# Substitutions in a minibinder against Cel A

The target is the bacterial putative PTS system cellobiose-specific IIB component (Cel A).

Target sequence: MKTLMIVCAGGVTSSLMAQNVVKSAVSEGLDAILVFPEDVKYKDRFRENFGGWDLVVVMGPVGGITAGKFRDYKEQVDAVLVAPQVKYMYKTVEEVLGELAIPCANIDSLDFGRMRGDKILVQGLALIDQKNSK

Starting binder sequence: DRRKAELRRFQDEFFDEIYSQASQILDRAYREGADADRLLQIKAEIDKPLWELYREYRPQFPALLERLQQ

Every structure and binding effect here is predicted by computer rather than measured.

## Helix 1 and the target strand around Leu34

The first candidate carries Leu7Ile, Tyr19His and Leu26Gly. Binder Leu7 rests on target Ile33 and Trp53, Tyr19 hydrogen-bonds to target Asn20, and both Tyr19 and Leu26 meet target Met115. In a word, the predicted effect is neutral, so the starting design stays. Ile7 keeps the same partners, His19 keeps the hydrogen bond and leans on target Leu16 and Lys23, and Gly26 makes no lasting contact. Gains and losses may cancel.

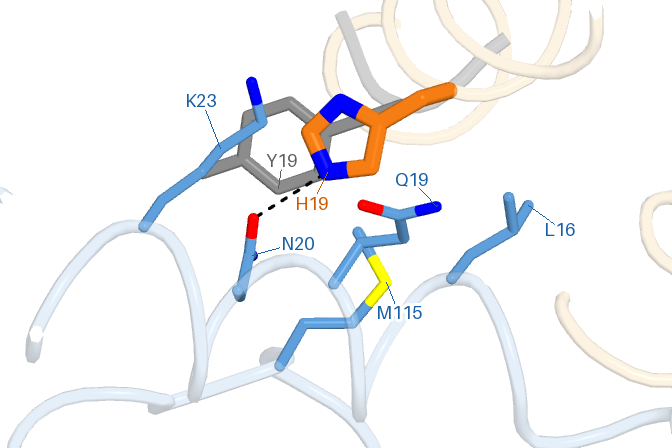
Tyr19His, with the old side chain gray, the new one orange, and target residues including Leu16, Asn20 and Lys23 blue. In every panel, a dashed line is a polar contact in that particular model; the text goes by what most predictions agree on, which may be fewer bonds.

Next come Arg8Gln, Gln11Asn and Ile46Phe. Binder Arg8 and Gln11 hydrogen-bond to the target backbone at Ala32 and Leu34 respectively, while Ile46, on helix 2, grazes target Leu16. For the binder in complex with the target, this variant is predicted to enhance affinity, and it becomes the best design so far. Both backbone bonds survive, Gln8 adds contact with target Trp53, and Phe46 remains marginal. Shorter side chains may fit this strand more neatly, although no substitution can be credited alone.

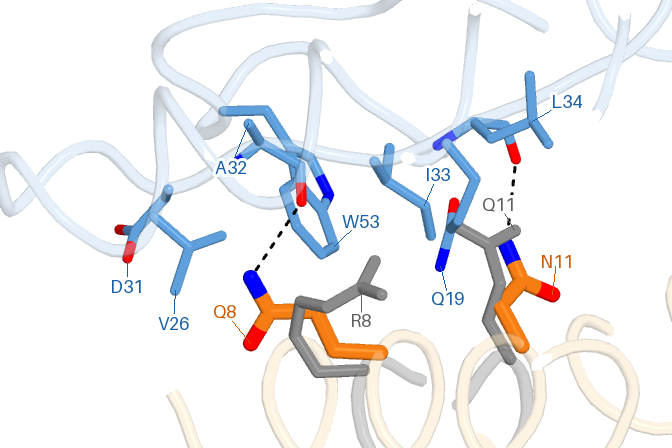
Arg8Gln and Gln11Asn beside target Ala32, Leu34 and Trp53.

Leu7Met and Tyr19Lys are made on this new background. Binder Leu7 still meets target Ile33 and Trp53, while Tyr19 now lies along target Ser15, Leu16 and Gln19, bonding to the Ser15 backbone. Under these substitutions, predicted affinity moves sharply downward. No reliable bound arrangement emerges, so contacts cannot explain the drop.

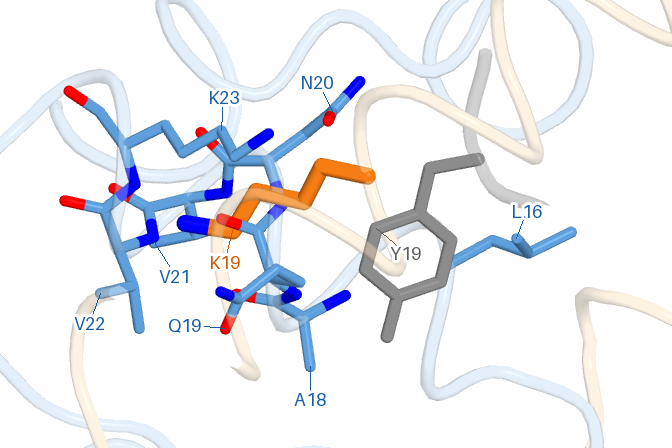
Tyr19Lys overlaid on the earlier design's pose, near target Leu16, Gln19 and Lys23.

## The polar contacts at target Gln19, Lys23 and Glu38

Asp12Gly and Arg58Leu replace two charged binder residues. Asp12 hydrogen-bonds to target Gln19, and Arg58 forms salt bridges with target Glu38 and Asp39. This entry is a predicted regression from the best design so far. Gly12 has no stable partner, and Leu58 settles against target Phe36. That nonpolar contact probably fails to repay the lost polar ones.

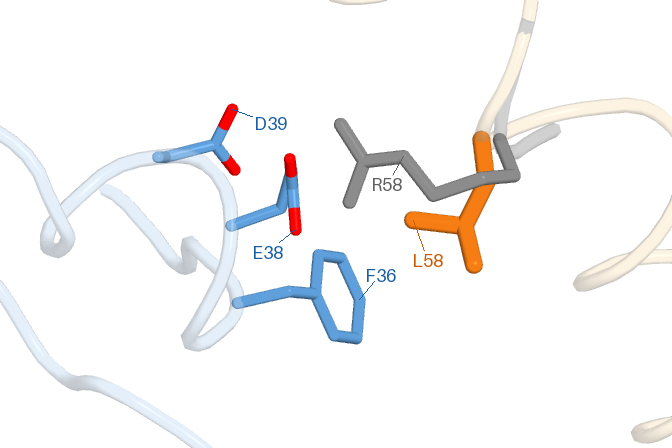
Arg58Leu with target Phe36, Glu38 and Asp39.

Another candidate combines Asp16Ser, Tyr19Leu and Arg58Leu. Binder Asp16 pairs with target Lys23, Tyr19 bonds to the backbone of target Ser15, and Arg58 bridges to target Glu38 and Asp39. As for this trio, the binder ends up with far worse predicted binding. Leu19 spreads over target Leu16, Gln19, Asn20, Lys23 and Met115, but Ser16 loses contact and Leu58 only brushes target Phe36. Losing salt bridges on both helices plausibly outweighs the added packing.

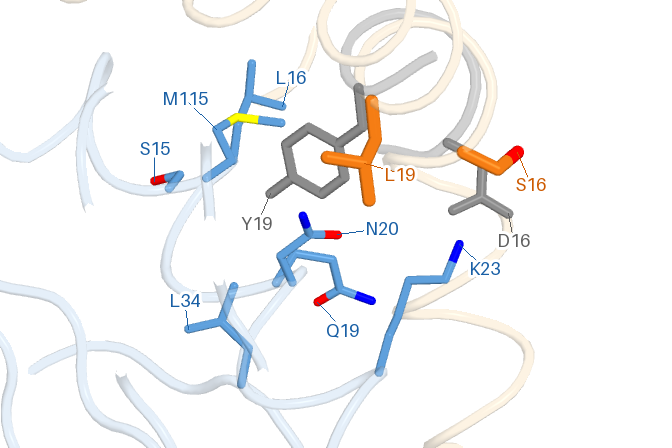
Tyr19Leu and Asp16Ser near target Leu16, Gln19, Lys23 and Met115.

## Around target Phe36 and Trp53

Leu26Met, Tyr54Arg and Phe61Tyr arrive together. Binder Leu26 touches target Met115, Tyr54 covers target Val12 and Phe36, and Phe61 sits among target Ile33, Val35, Asp39 and Phe50. Summed up briefly, the prediction is much worse. The binder cannot be placed with confidence. One possible cause is that a charge and a hydroxyl enter largely nonpolar sites, where shedding their water is costly.

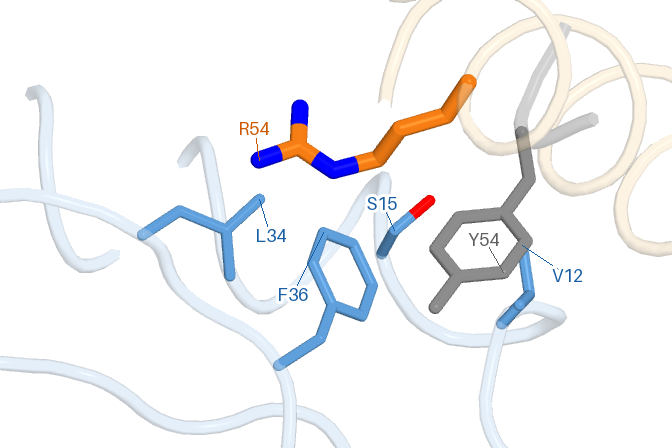
Tyr54Arg overlaid on the earlier design's pose, near target Val12 and Phe36.

Lys4Trp and Tyr57Trp introduce two large rings. Binder Lys4 lies against target Trp53, forms a salt bridge with target Asp31 and bonds to the backbone of target Gly52; Tyr57 leans on target Phe36. In the complex, this variant is predicted to reduce affinity greatly. Its contacts are uncertain, but tryptophan cannot reproduce lysine's charge pairing, which may contribute.

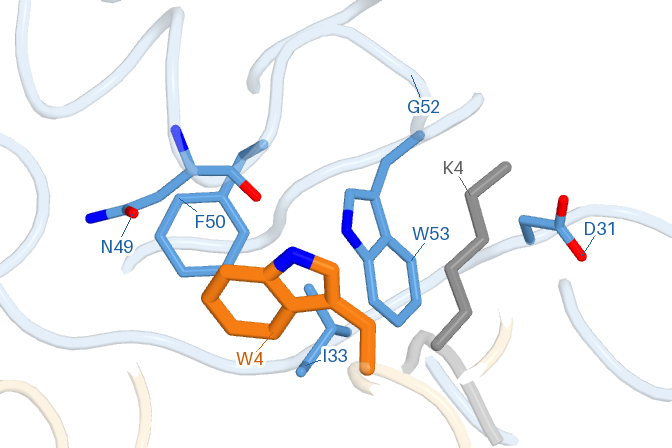
Lys4Trp overlaid on the earlier design's pose, near target Asp31, Gly52 and Trp53.

The next set is Leu7Ala, Ile18Val and Gln69Arg. Binder Leu7 covers target Ile33 and Trp53, Ile18 just reaches target Leu16, and Gln69 hydrogen-bonds to target Asn49. Under these changes, computed affinity falls a long way. There is no dependable structure to inspect, although alanine is probably too short to cover leucine's hydrophobic patch.

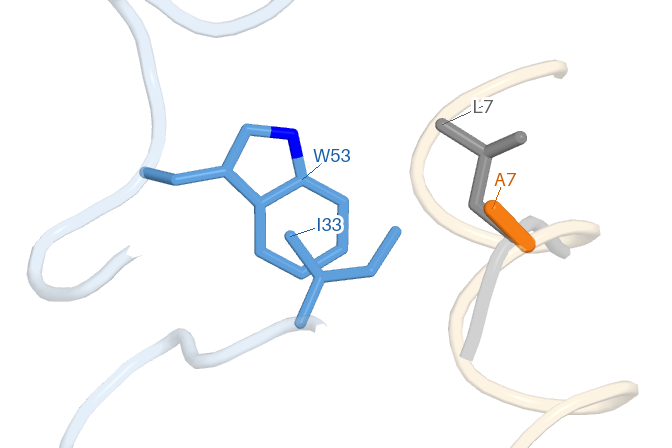
Leu7Ala beside target Ile33 and Trp53.

## Helix 2 and the target loop around Thr13

Leu39Ile and Leu50Phe alter two leucines on binder helix 2. Leu39 rests on target Gly113, and Leu50 on target Thr13 and Leu16. This entry is a large predicted regression from the best design so far. The bound geometry is unresolved. Both replacements remain hydrophobic, so shape or size is a likelier problem than polarity.

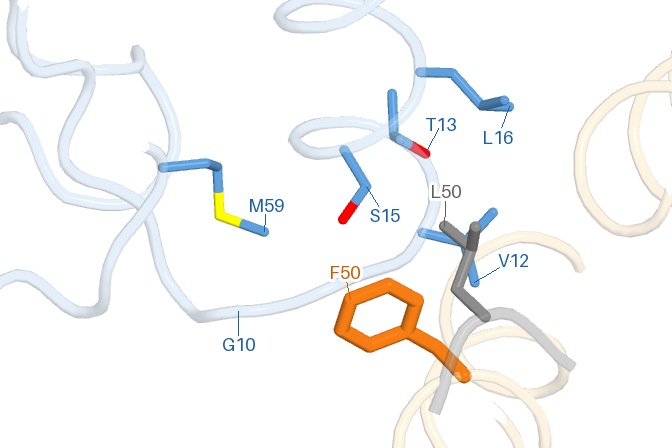
Leu50Phe among target Val12, Thr13 and Leu16.

Phe46Val, Leu50Asn and Trp51Tyr follow. Binder Phe46 skims target Leu16, Leu50 meets target Thr13 and Leu16, and Trp51 lies over target Gly10 and Val12. With this set, the binder is expected to end up binding far worse. Val46 is out of contact, Asn50 retains only target Leu16, and Tyr51 only target Val12. Thinner coverage of the loop, with a polar amide replacing leucine, may be responsible.

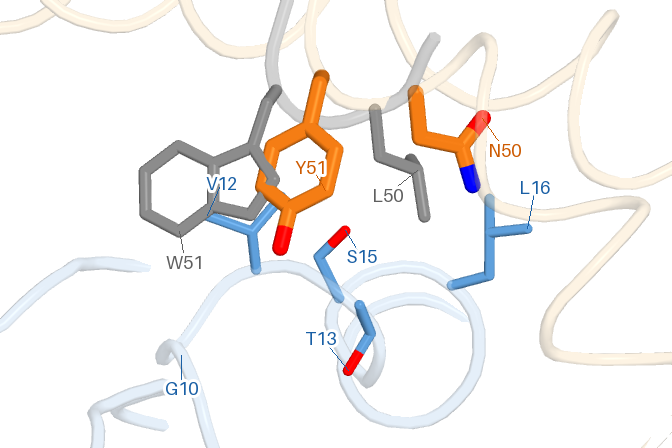
Leu50Asn and Trp51Tyr near target Gly10, Val12, Thr13 and Leu16.

Now consider Leu26Asn, Ala36Ser and Leu50Ala. Binder Leu26 contacts target Met115, Ala36 sits against target Ser109 and Leu110, and Leu50 spans target Thr13 and Leu16. In short, predicted binding is much worse. Asn26 bonds to the backbone of target Gly113, Ser36 keeps the same neighbours, and Ala50 touches target Val12 and Leu16. Lost hydrophobic bulk is a reasonable explanation, perhaps chiefly at position 50, since an earlier combination tolerates glycine at 26.

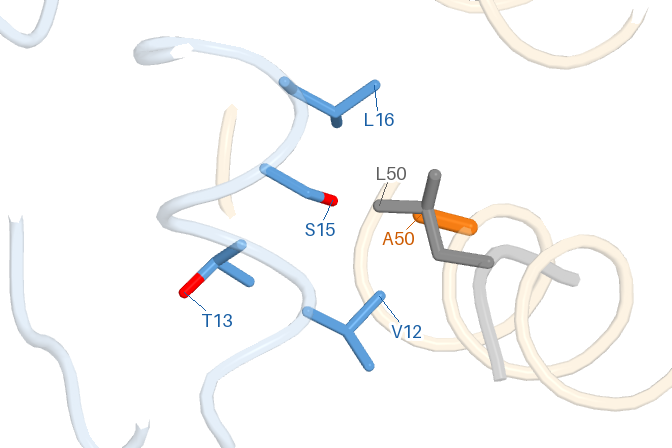
Leu50Ala with target Val12, Thr13 and Leu16.

## The edges near target Asp31 and Leu110

Lys4Tyr, Leu26Arg and Gln69Thr form the next candidate. Binder Lys4 engages target Asp31, Gly52 and Trp53, Leu26 meets target Met115, and Gln69 bonds to target Asn49. For the complex, this is computed to be a strongly affinity-reducing change. No trustworthy placement results. As with Lys4Trp, losing the salt bridge is a suspect, but the accompanying substitutions prevent a firm assignment.

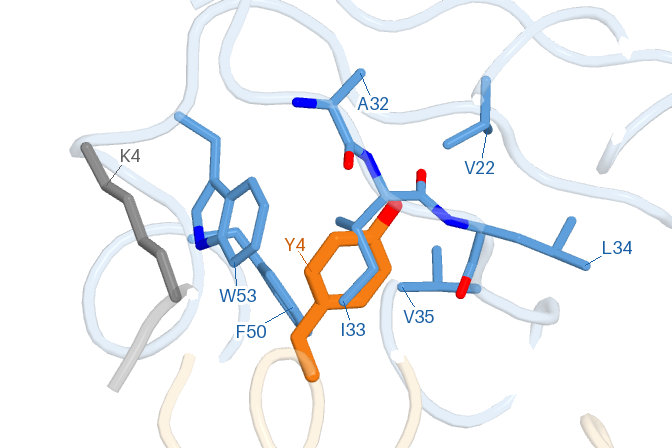
Lys4Tyr overlaid on the earlier design's pose, near target Ile33, Phe50 and Trp53.

Ala36Tyr and Asp47Tyr both enlarge helix 2 residues. Binder Ala36 lies against target Ser109 and Leu110, and Asp47 against target Thr13. Under this pair, modelled affinity drops steeply. The new contacts cannot be read reliably; one or both sites may lack room for a ring.

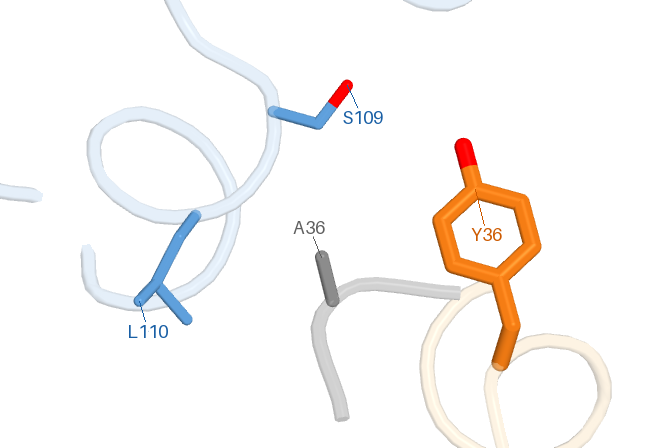
Ala36Tyr overlaid on the earlier design's pose, beside target Ser109 and Leu110.

## The target helix around Leu16 and the acidic patches

Tyr19Phe is paired with Arg58Asp. Binder Tyr19 bonds to the backbone of target Ser15, and Arg58 pairs with target Glu38 and Asp39. The entry marks a severe predicted regression from the best design so far. Although the binding mode is uncertain, aspartate would probably repel the two target acids. Every candidate that replaces Arg58 fares worse, though none changes it alone.

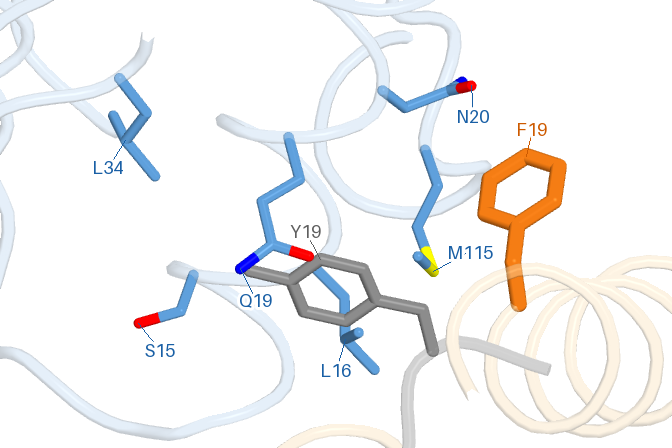
Tyr19Phe near target Ser15, Leu16 and Gln19.

Trp51Ala, Phe61Trp and Gln69Arg come next. Binder Trp51 covers target Gly10 and Val12, Phe61 sits among target Ile33, Val35, Asp39 and Phe50, and Gln69 bonds to target Asn49. As for this combination, the binder is predicted to bind about as well as before, and it is not carried forward. Ala51 scarcely reaches target Val12, Trp61 hydrogen-bonds to target Asp39 amid nonpolar contacts, and Arg69 forms a salt bridge with target Glu48. These gains may offset the missing ring, or Trp51 may simply matter little.

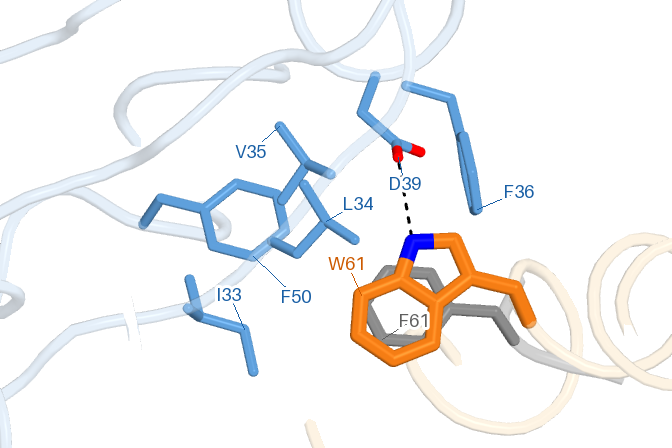
Phe61Trp among target Ile33, Phe36, Asp39 and Phe50.

Asp12Glu and Tyr54Trp each add size within a chemical class. Binder Asp12 bonds to target Gln19, and Tyr54 rests on target Val12 and Phe36. In a word, the prediction is worse. Glu12 has no persistent partner, while Trp54 bonds to target Ser15 and meets target Leu34, Phe36 and Met59. Elsewhere, binder Asn11 trades its backbone bond for one to target Gln19, and binder Asp47 and Leu50 leave target Thr13. The larger residues may shift the binder, gaining contacts locally at the expense of others.

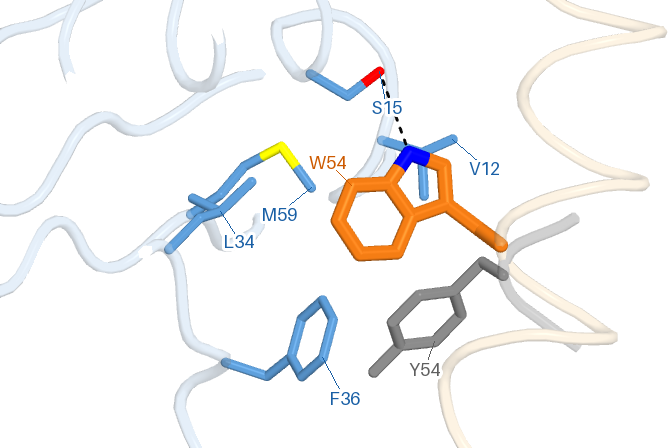
Tyr54Trp with target Ser15, Leu34, Phe36 and Met59.

Tyr19Gly is tried with Gln69Arg. Binder Tyr19 lies along target Ser15, Leu16 and Gln19, and Gln69 bonds to target Asn49. In the complex, this variant is predicted to enhance affinity, and both substitutions join the best design so far. Gly19 only grazes target Leu16 and Met115, Arg69 pairs with target Glu48, and binder Phe15 now settles on target Leu34 and Phe36. Removing tyrosine may let helix 1 seat differently while the salt bridge secures helix 2. Gln69Arg also appears in a neutral candidate and a much poorer one, so it guarantees no gain.

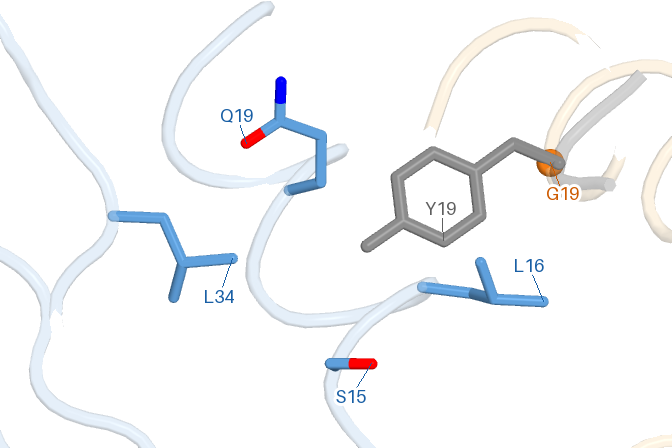
Tyr19Gly near target Ser15, Leu16, Gln19 and Leu34.

## The target patch from Leu110 to Met115

Ser23Asp, Asp27Lys and Tyr30Phe are made on the updated design. Binder Ser23 lightly touches target Asn20 and Met115, Asp27 has no regular partner, and Tyr30 lies against target Leu110 and Arg114. Under these substitutions, predicted affinity moves far downward. Without a credible bound structure, contacts cannot show whether the altered charges or the missing hydroxyl matter.

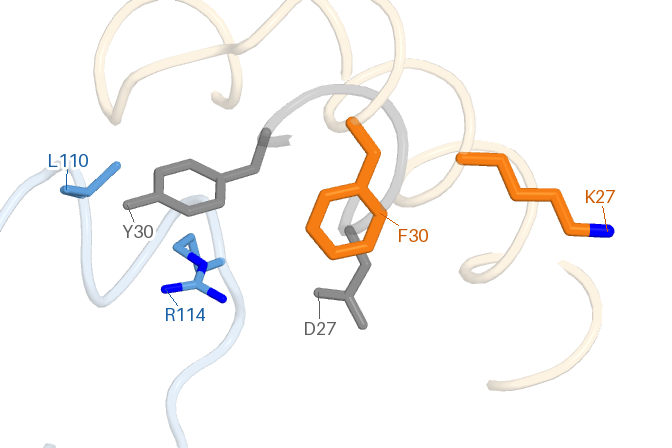
Tyr30Phe and Asp27Lys overlaid on the earlier design's pose, near target Leu110 and Arg114.

Lys43Ser is combined with Leu65Gln. Binder Lys43 stretches across target Phe112, Gly113 and Met115, and Leu65 meets target Asn49 and Phe50. This entry is a large predicted step back from the best design so far. The binder's position is uncertain, but both substitutions remove hydrocarbon surface that probably supports packing; lysine has a long nonpolar stem as well as a charge.

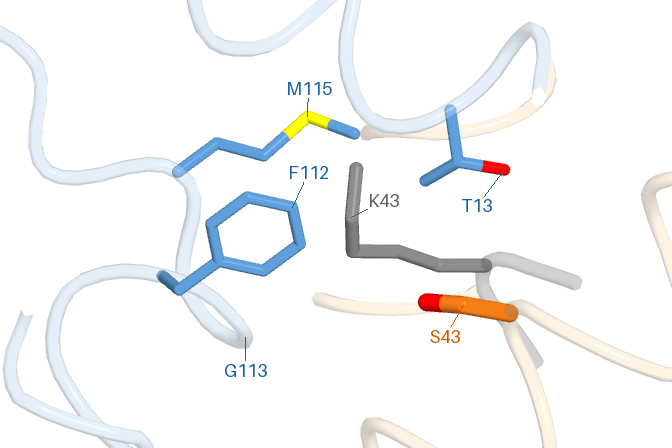
Lys43Ser beside target Thr13, Phe112, Gly113 and Met115.

## The whole interface

The best design overall carries Arg8Gln, Gln11Asn, Tyr19Gly, Ile46Phe and Gln69Arg. Its predicted binding is far better than the starting design's, and its interface is modelled with confidence.

Final binder sequence: DRRKAELQRFNDEFFDEIGSQASQILDRAYREGADADRLLQIKAEFDKPLWELYREYRPQFPALLERLRQ

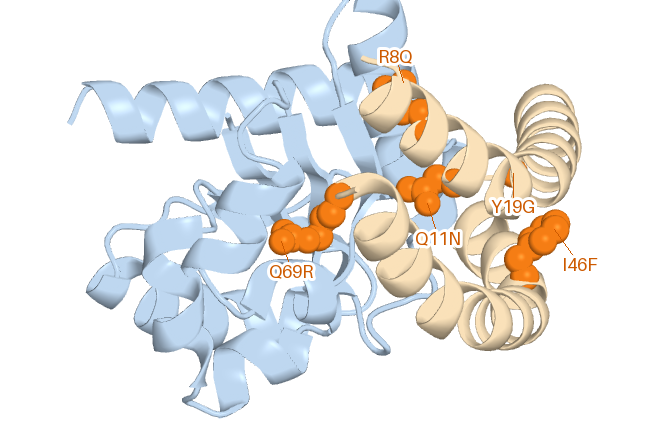
The final complex, with the target pale blue, the binder pale orange and side chains that differ from the start as orange spheres.

On binder helix 1, the predictions favor amides at positions 8 and 11 that hydrogen-bond to the target's strand backbone, leucine at 7 against target Trp53, and phenylalanine at 15 on target Leu34 and Phe36. Glycine at 19 is favored in combination with arginine at 69. Complementary charges run through both helices: binder Lys4 faces target Asp31, binder Asp12 and Asp16 face target Lys23, binder Arg58 faces target Glu38 and Asp39, and binder Arg69 faces target Glu48.

For packing, the predictions favor keeping binder Leu50 on target Thr13 and Leu16, Tyr54 and Tyr57 on target Phe36, and an aromatic ring at 61 with Leu65 by target Phe50. Binder Tyr30, the small Ala36, Leu39, Leu40 and the long Lys43 cover the target stretch from Ser109 to Met115.

They disfavor candidates that remove the positive charge at binder position 4 or 58, resize Leu50, enlarge positions 36, 47 or 54, or put polar groups into nonpolar contacts. Because every candidate changes several residues, these preferences for individual positions remain inferences from predicted combinations.